# A nanobody against a Sel1 repeat

The target is a Sel1 repeat from Enterobacteriaceae.

Target sequence: MTIRRPGISNRSSAISRTGYSEYWAGMLFLNGEQGFIEKNKQKALHWLNLSCTEGFDTGCEEFDKLTNG

Starting nanobody, numbered sequentially along the chain: QVQLQESGGGLVQAGGSLRLSCKASGIILSMGLITWYRQAPGKERELVALIIPDDEIYTVDSVKGRFTISRDNVQNTVYLEMNNLKPEDTAVYYCNAFSSRYPGQYWGQGTQVTVSS

In silico complex, binder last:
Amino acid sequence: MTIRRPGISNRSSAISRTGYSEYWAGMLFLNGEQGFIEKNKQKALHWLNLSCTEGFDTGCEEFDKLTNG
Amino acid sequence: QVQLQESGGGLVQAGGSLRLSCKASGIILSMGLITWYRQAPGKERELVALIIPDDEIYTVDSVKGRFTISRDNVQNTVYLEMNNLKPEDTAVYYCNAFSSRYPGQYWGQGTQVTVSS
């Protein structure tokens, strides 16, 4: 979903490339952590979408996998 | 230069309290995913608590109700408040950060916590 990627034109330095911690938050809820964090697809999609719109391509890839099967 | 520095460890009696700090320089912890881990002698490193970018917190069952993670964005510091400490909590405590701004995973060097019975 390329329209949700804010940072492509700004990759040189002016705007921080963010979305990295959001990606890992998404993966946290996608995979869960036994006895600690329950898997939660809705939370995973939330964080992966934010990761994607912040400009982290891997977040977009994982979001697409979850929504497109 | 990116650094995470843990502090606040030490020797404490069972039932006591400590507050650990993880202070960052060279990166911003606001909106980061920050985790406290611990490693006791002869054991694998284990998760203890984490805070996610929107400040929601999680703690493992073995320390729930006794340990609390928090973030101070002004001081660029994450804390682990430990209450009702037990000998089983004896370990080196490490903070780990995934930054909101930069790719990479960052570790501190650890701070020793020793709980005597």

All structures and binding effects described here are computed predictions, and none has been measured.

## The loops facing the target's Trp24 and Trp47

The first mutant combines L33A and R101W, and its predicted binding is weaker than that of the starting design, the running best. Leu33 in CDR1 originally rests against the target's Trp24 and Ala25, while Arg101 in CDR3 only grazes target Ser16 and Thr18. The mutant cannot be placed reliably. Alanine may leave a hydrophobic gap, but either mutation could be responsible.

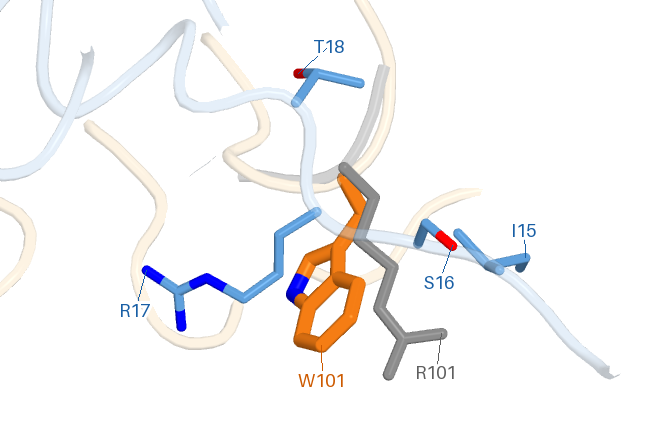
R101W near target Ser16, Arg17 and Thr18, with the old side chain gray, the new one orange and target residues blue. Each close-up shows one of several predicted models, with close polar atoms joined by dashes; some don't hold up in repeat predictions, and the text doesn't count them.

D54H with F98S underperforms badly in silico. Asp54 in CDR2 lies against the target's Trp47, and Phe98 in CDR3 covers target Tyr20, Ser21 and Trp24. No dependable complex emerges. A small, polar serine is plausibly a poor partner for those aromatic rings, although the histidine may also contribute.

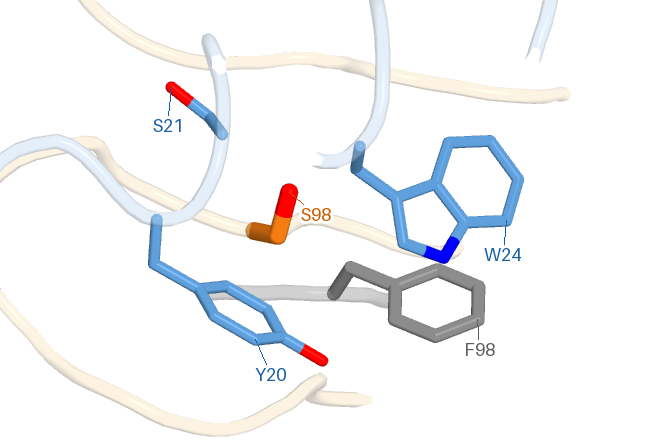
F98S beside target Tyr20, Ser21 and Trp24.

Together, L50Q, E56D and F98Y are predicted to diminish binding sharply. In CDR2, Leu50 contacts the target's Leu28 and Phe36, and Glu56 forms a salt bridge with target Lys43. Glutamine brings polarity to a greasy patch, aspartate shortens the acid's reach, and tyrosine adds a hydroxyl near target Trp24. With the binding geometry uncertain, these effects cannot be separated.

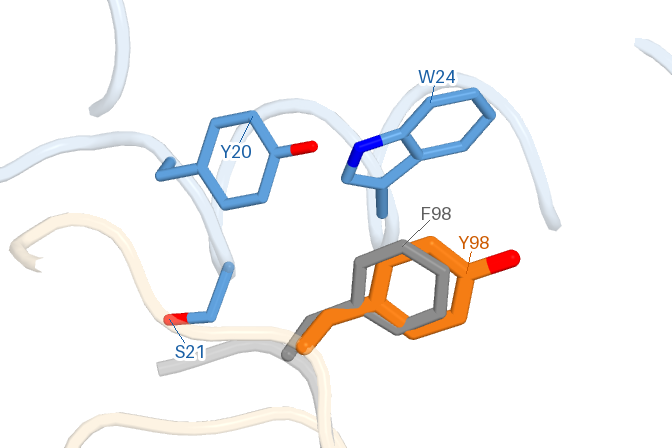
F98Y, overlaid on the earlier pose, with target Tyr20, Ser21 and Trp24.

## CDR2 and its surroundings

D54P alone is far inferior by the score, and leaves no trustworthy pose. Proline removes the charge of the residue beside the target's Trp47, eliminates a backbone NH and follows directly on the binder's Pro53. It may therefore distort the CDR2 turn.

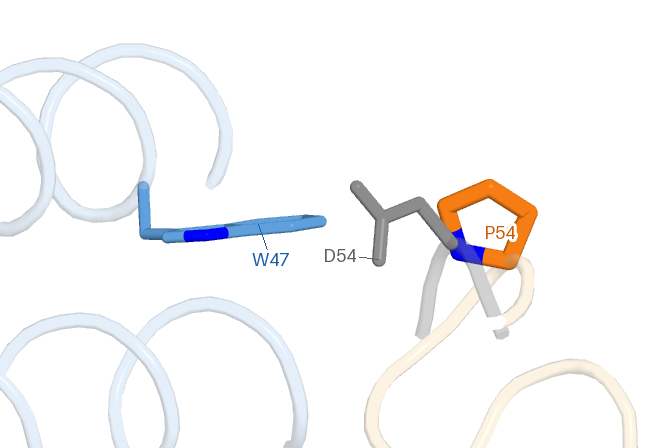
D54P, overlaid on the earlier pose, with target Trp47.

With P53R, predicted binding is weaker. Pro53 nestles among the target's Ser21, Glu22 and Trp47, whereas the arginine mutant finds no well-defined position. Despite the nearby acid, a long, flexible cation seems less suitable than a compact ring that also stiffens the loop.

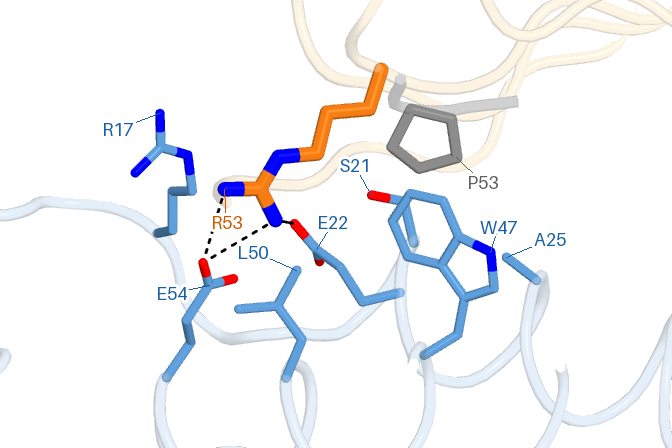
P53R among target residues including Ser21, Glu22, Ala25 and Trp47.

The G32T and E56V mutant underperforms by a wide margin in silico, and its docking is unresolved. Gly32 in CDR1 only brushes the target's Ser21, though threonine could restrict the backbone there. Valine cannot keep Glu56's salt bridge to target Lys43. Either change could account for the loss.

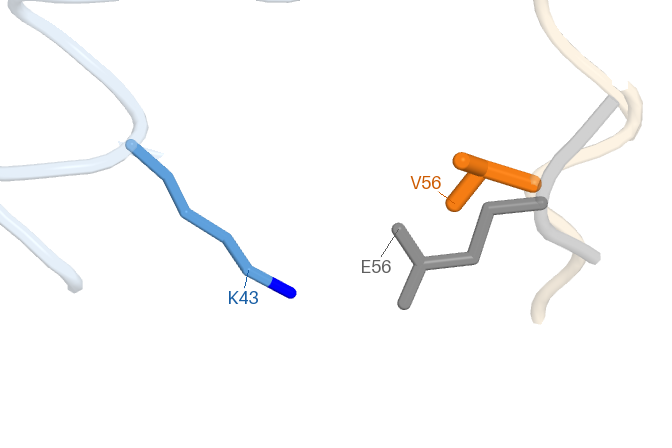
E56V, overlaid on the earlier pose, with target Lys43.

Y58W is inferior by the score. Tryptophan meets the same target residues as Tyr58 in CDR2, namely Phe29, Phe36 and Ile37, and the binder's Ser100 gains a hydrogen bond to target Glu22. These contacts do not explain the decline.

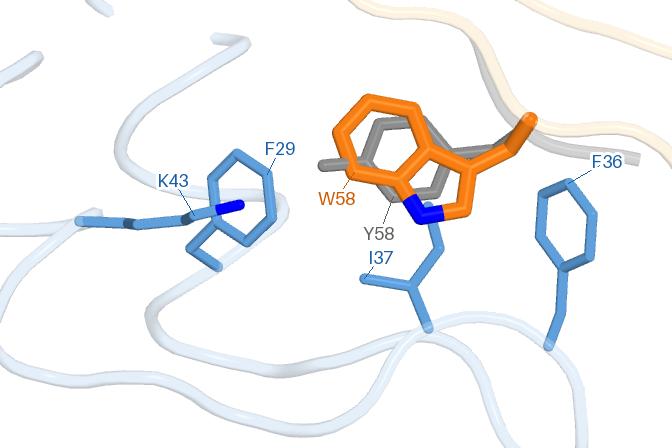
Y58W with target Phe29, Phe36, Ile37 and Lys43.

L50E is predicted to diminish binding greatly, and yields no reliable complex. It puts a carboxylate where leucine meets the target's Leu28 and Phe36. Burying a charge between nonpolar side chains is costly, which probably explains the result.

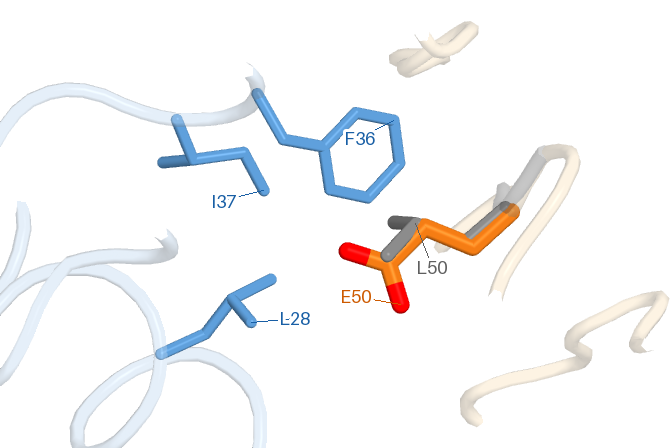
L50E, overlaid on the earlier pose, with target Leu28, Phe36 and Ile37.

A mutant carrying L50F, R101S and P103T underperforms in silico. Phe50 keeps the target's Leu28 but trades Phe36 for Ile37. Ser101 stays as peripheral as the arginine, and Thr103 in CDR3 touches target Tyr20 as proline does. Elsewhere, the binder's Leu33 shifts from target Ala25 to Leu28, framework Leu47 leaves target Glu33, and Ser99 loses its backbone hydrogen bond to target Ser21. The interface appears to have shifted, though no single mutation can be blamed. The starting design remains the running best.

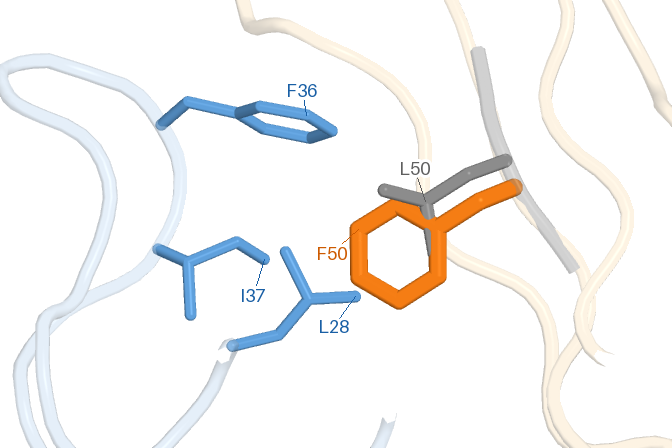
L50F with target Leu28, Phe36 and Ile37.

## CDR3 and the hydrophobic patch

S100N is predicted to boost binding and becomes the running best. Ser100 merely skims the target loop and helix start from Arg17 to Ser21. Asn100 makes backbone hydrogen bonds with target Gly19 and Tyr20, and also hydrogen bonds to Ser21 and Glu22. Its amide reaches farther than a hydroxyl and can both donate and accept, which probably suits this polar site.

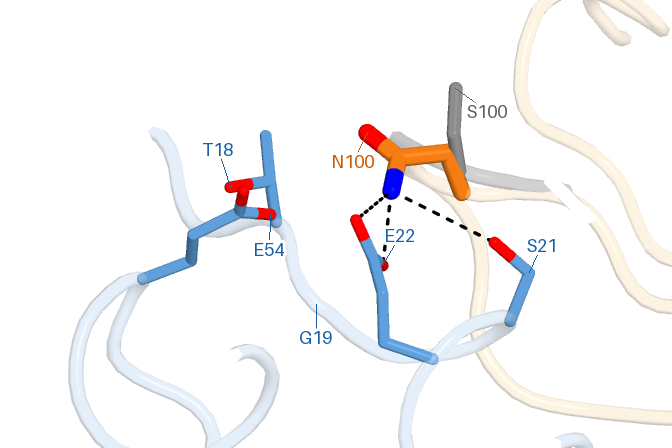
S100N with target Thr18, Gly19, Ser21 and Glu22.

Adding Y58E and N100H makes predicted binding much weaker, with no credible pose. In the running best, Tyr58 hydrogen bonds to the target's Lys43 as well as covering Phe29, Phe36 and Ile37. Glutamate might pair with the lysine but cannot replace the ring, and histidine may not reproduce Asn100's hydrogen bonds. The two costs cannot be told apart.

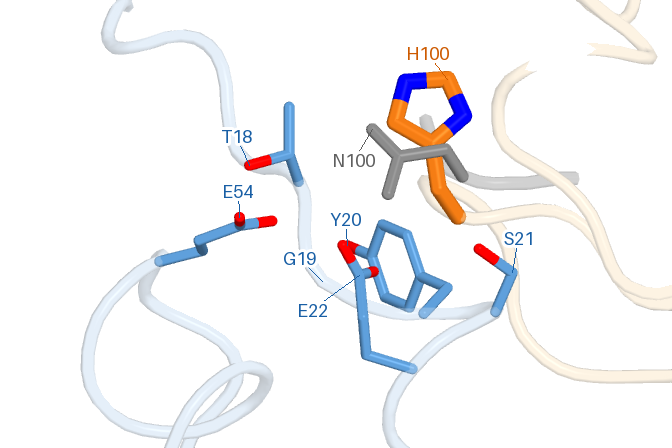
N100H, overlaid on the earlier pose, with the target segment from Thr18 to Glu22.

I52L with F98Y outperforms the running best in silico, and both mutations are carried forward. Leu52 in CDR2 keeps isoleucine's partners, the target's Phe29 and Trp47, with a differently branched side chain. Phe98 at this stage contacts only target Trp24, whereas Tyr98 also reaches Tyr20. The binder's Leu33 loses target Ala25. Neither mutation is isolated, but tyrosine is evidently tolerated at 98, which suggests that L50Q or E56D harmed the earlier mutant containing it.

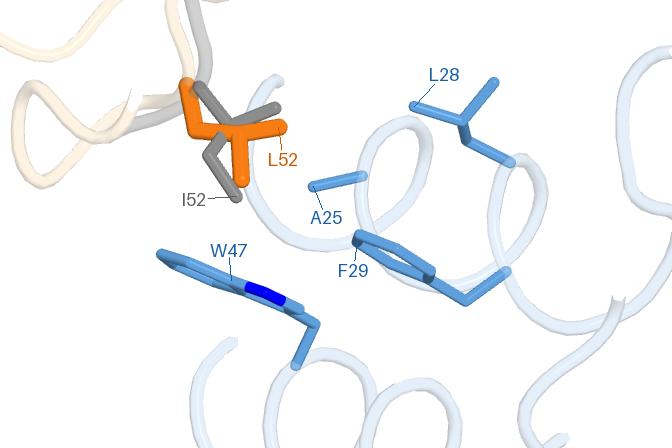
I52L with target Ala25, Leu28, Phe29 and Trp47.

The combination of M31Y, L50Y and P103T is far inferior by the score and cannot be positioned with confidence. Met31 in CDR1 had been touching the target's Arg17 and hydrogen bonding through its backbone to Ser21, while Pro103 lay against target Tyr20. Tyrosine at 50 may crowd target Leu28 and Phe36, in line with the other replacements of Leu50, but the accompanying mutations leave this uncertain.

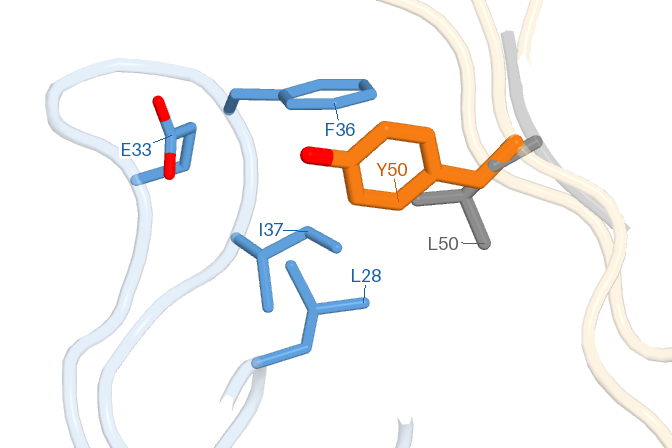
L50Y with target Leu28, Glu33, Phe36 and Ile37.

With Y98V, Y102P and Q105E in CDR3, predicted binding is stronger, and this mutant becomes the running best. Val98 retains the target's Tyr20 and Trp24 and adds Arg5 and Ser21, so an aromatic ring is not required here. Pro102 gives up tyrosine's faint contact with target Thr18 and Tyr20. Gln105 has no steady partner, but Glu105 forms a salt bridge with target Arg5.

Elsewhere, framework Tyr37 meets the target's Thr2 and hydrogen bonds to the backbone of Ile3. The binder's Leu33 regains target Ala25, while Pro53 loses target Glu22. Engaging the target's N-terminal segment plausibly drives the gain, although the credit belongs to the mutations as a group.

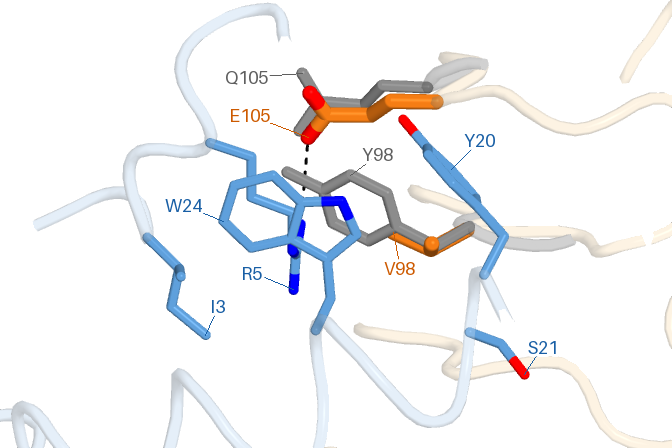
Y98V and Q105E, with the old binder overlaid on the new pose, near target Ile3, Arg5, Tyr20, Ser21 and Trp24.

## The site between the target's Ser21 and Trp47

P53Q with G104Y is predicted to diminish binding. Pro53 now sits among the target's Ser21, Ala25 and Trp47. Glutamine keeps Trp47 and hydrogen bonds to Ser21, but leaves Ala25. Tyr104 in CDR3 lies against target Arg17 and Tyr20, where glycine only grazes Tyr20. Meanwhile, the binder's Leu50 loses target Leu28, and both Asn96 and Val98 lose target Arg5. The new contacts apparently fail to repay these losses.

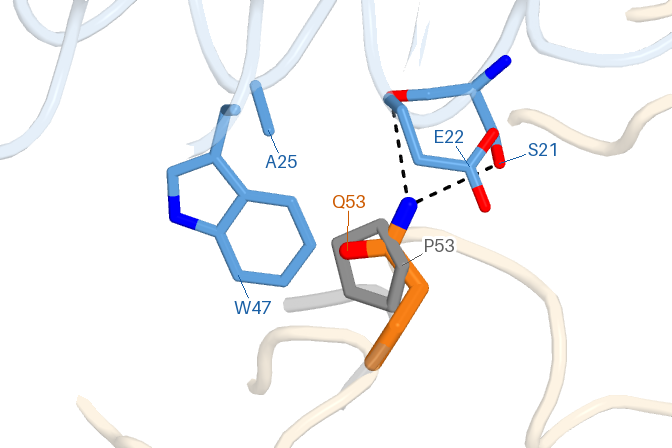
P53Q with target Ser21, Glu22, Ala25 and Trp47.

P53I alone underperforms severely in silico. Isoleucine keeps the target's Ser21 and Trp47 but exchanges Ala25 for Glu22. The binder's Val98 and Asn100 gain backbone hydrogen bonds to target Ser21, while Met31 loses its own, and Tyr37 disengages from target Thr2 and Ile3. Since charged, polar and hydrophobic replacements all appear in inferior mutants, proline's compact, rigid shape may be what matters.

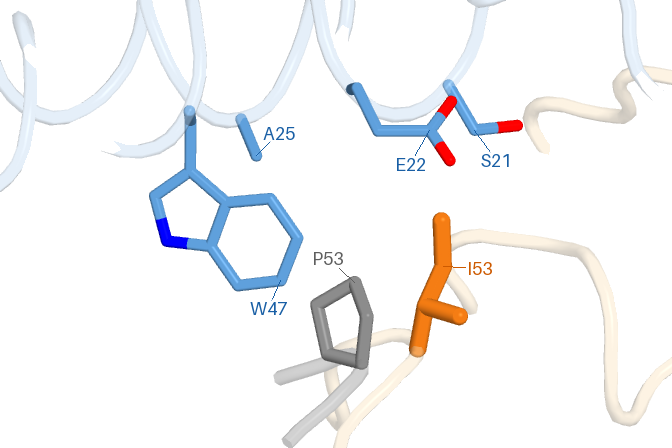
P53I with target Ser21, Glu22, Ala25 and Trp47.

## The whole interface

The best design overall carries I52L, F98V, S100N, Y102P and Q105E. It is far superior to the start by the score, and its interface is predicted with confidence.

Final sequence: QVQLQESGGGLVQAGGSLRLSCKASGIILSMGLITWYRQAPGKERELVALILPDDEIYTVDSVKGRFTISRDNVQNTVYLEMNNLKPEDTAVYYCNAVSNRPPGEYWGQGTQVTVSS

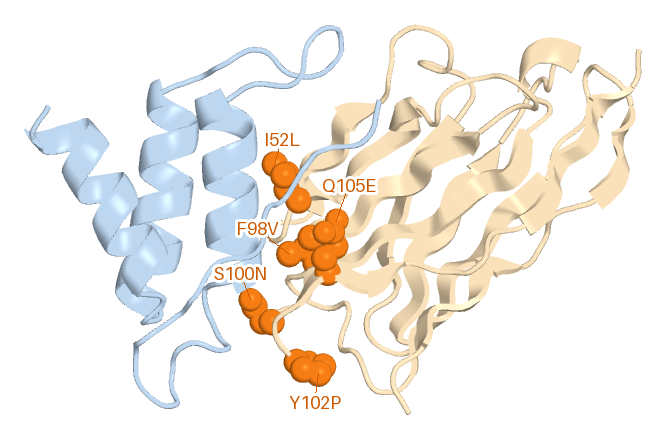
The final complex, with the target pale blue, the binder pale orange and side chains that differ from the start as orange spheres.

The predictions favor a binder that covers the target's hydrophobic face with closely fitting side chains. Leu33 meets target Trp24 and Ala25, Leu50 meets Leu28 and Phe36, Leu52 meets Phe29 and Trp47, and Tyr58 spans Phe29, Phe36 and Ile37. They favor proline at 53 beside Asp54, and a largely nonpolar residue at 98, where valine suffices.

Around this core, the predictions favor matched polar groups: Asn100 at the target's Gly19 to Glu22, Glu56 at target Lys43, and Glu105 with Asn96 at target Arg5. Framework Tyr37, Arg45, Leu47 and Trp107 hold the target's N-terminus.

They most clearly disfavor a charge at 50, replacement of Pro53, proline at 54 and tryptophan at 58. Evidence from combined mutations also cautions against aromatic rings at 50, serine at 98 and changing Glu56.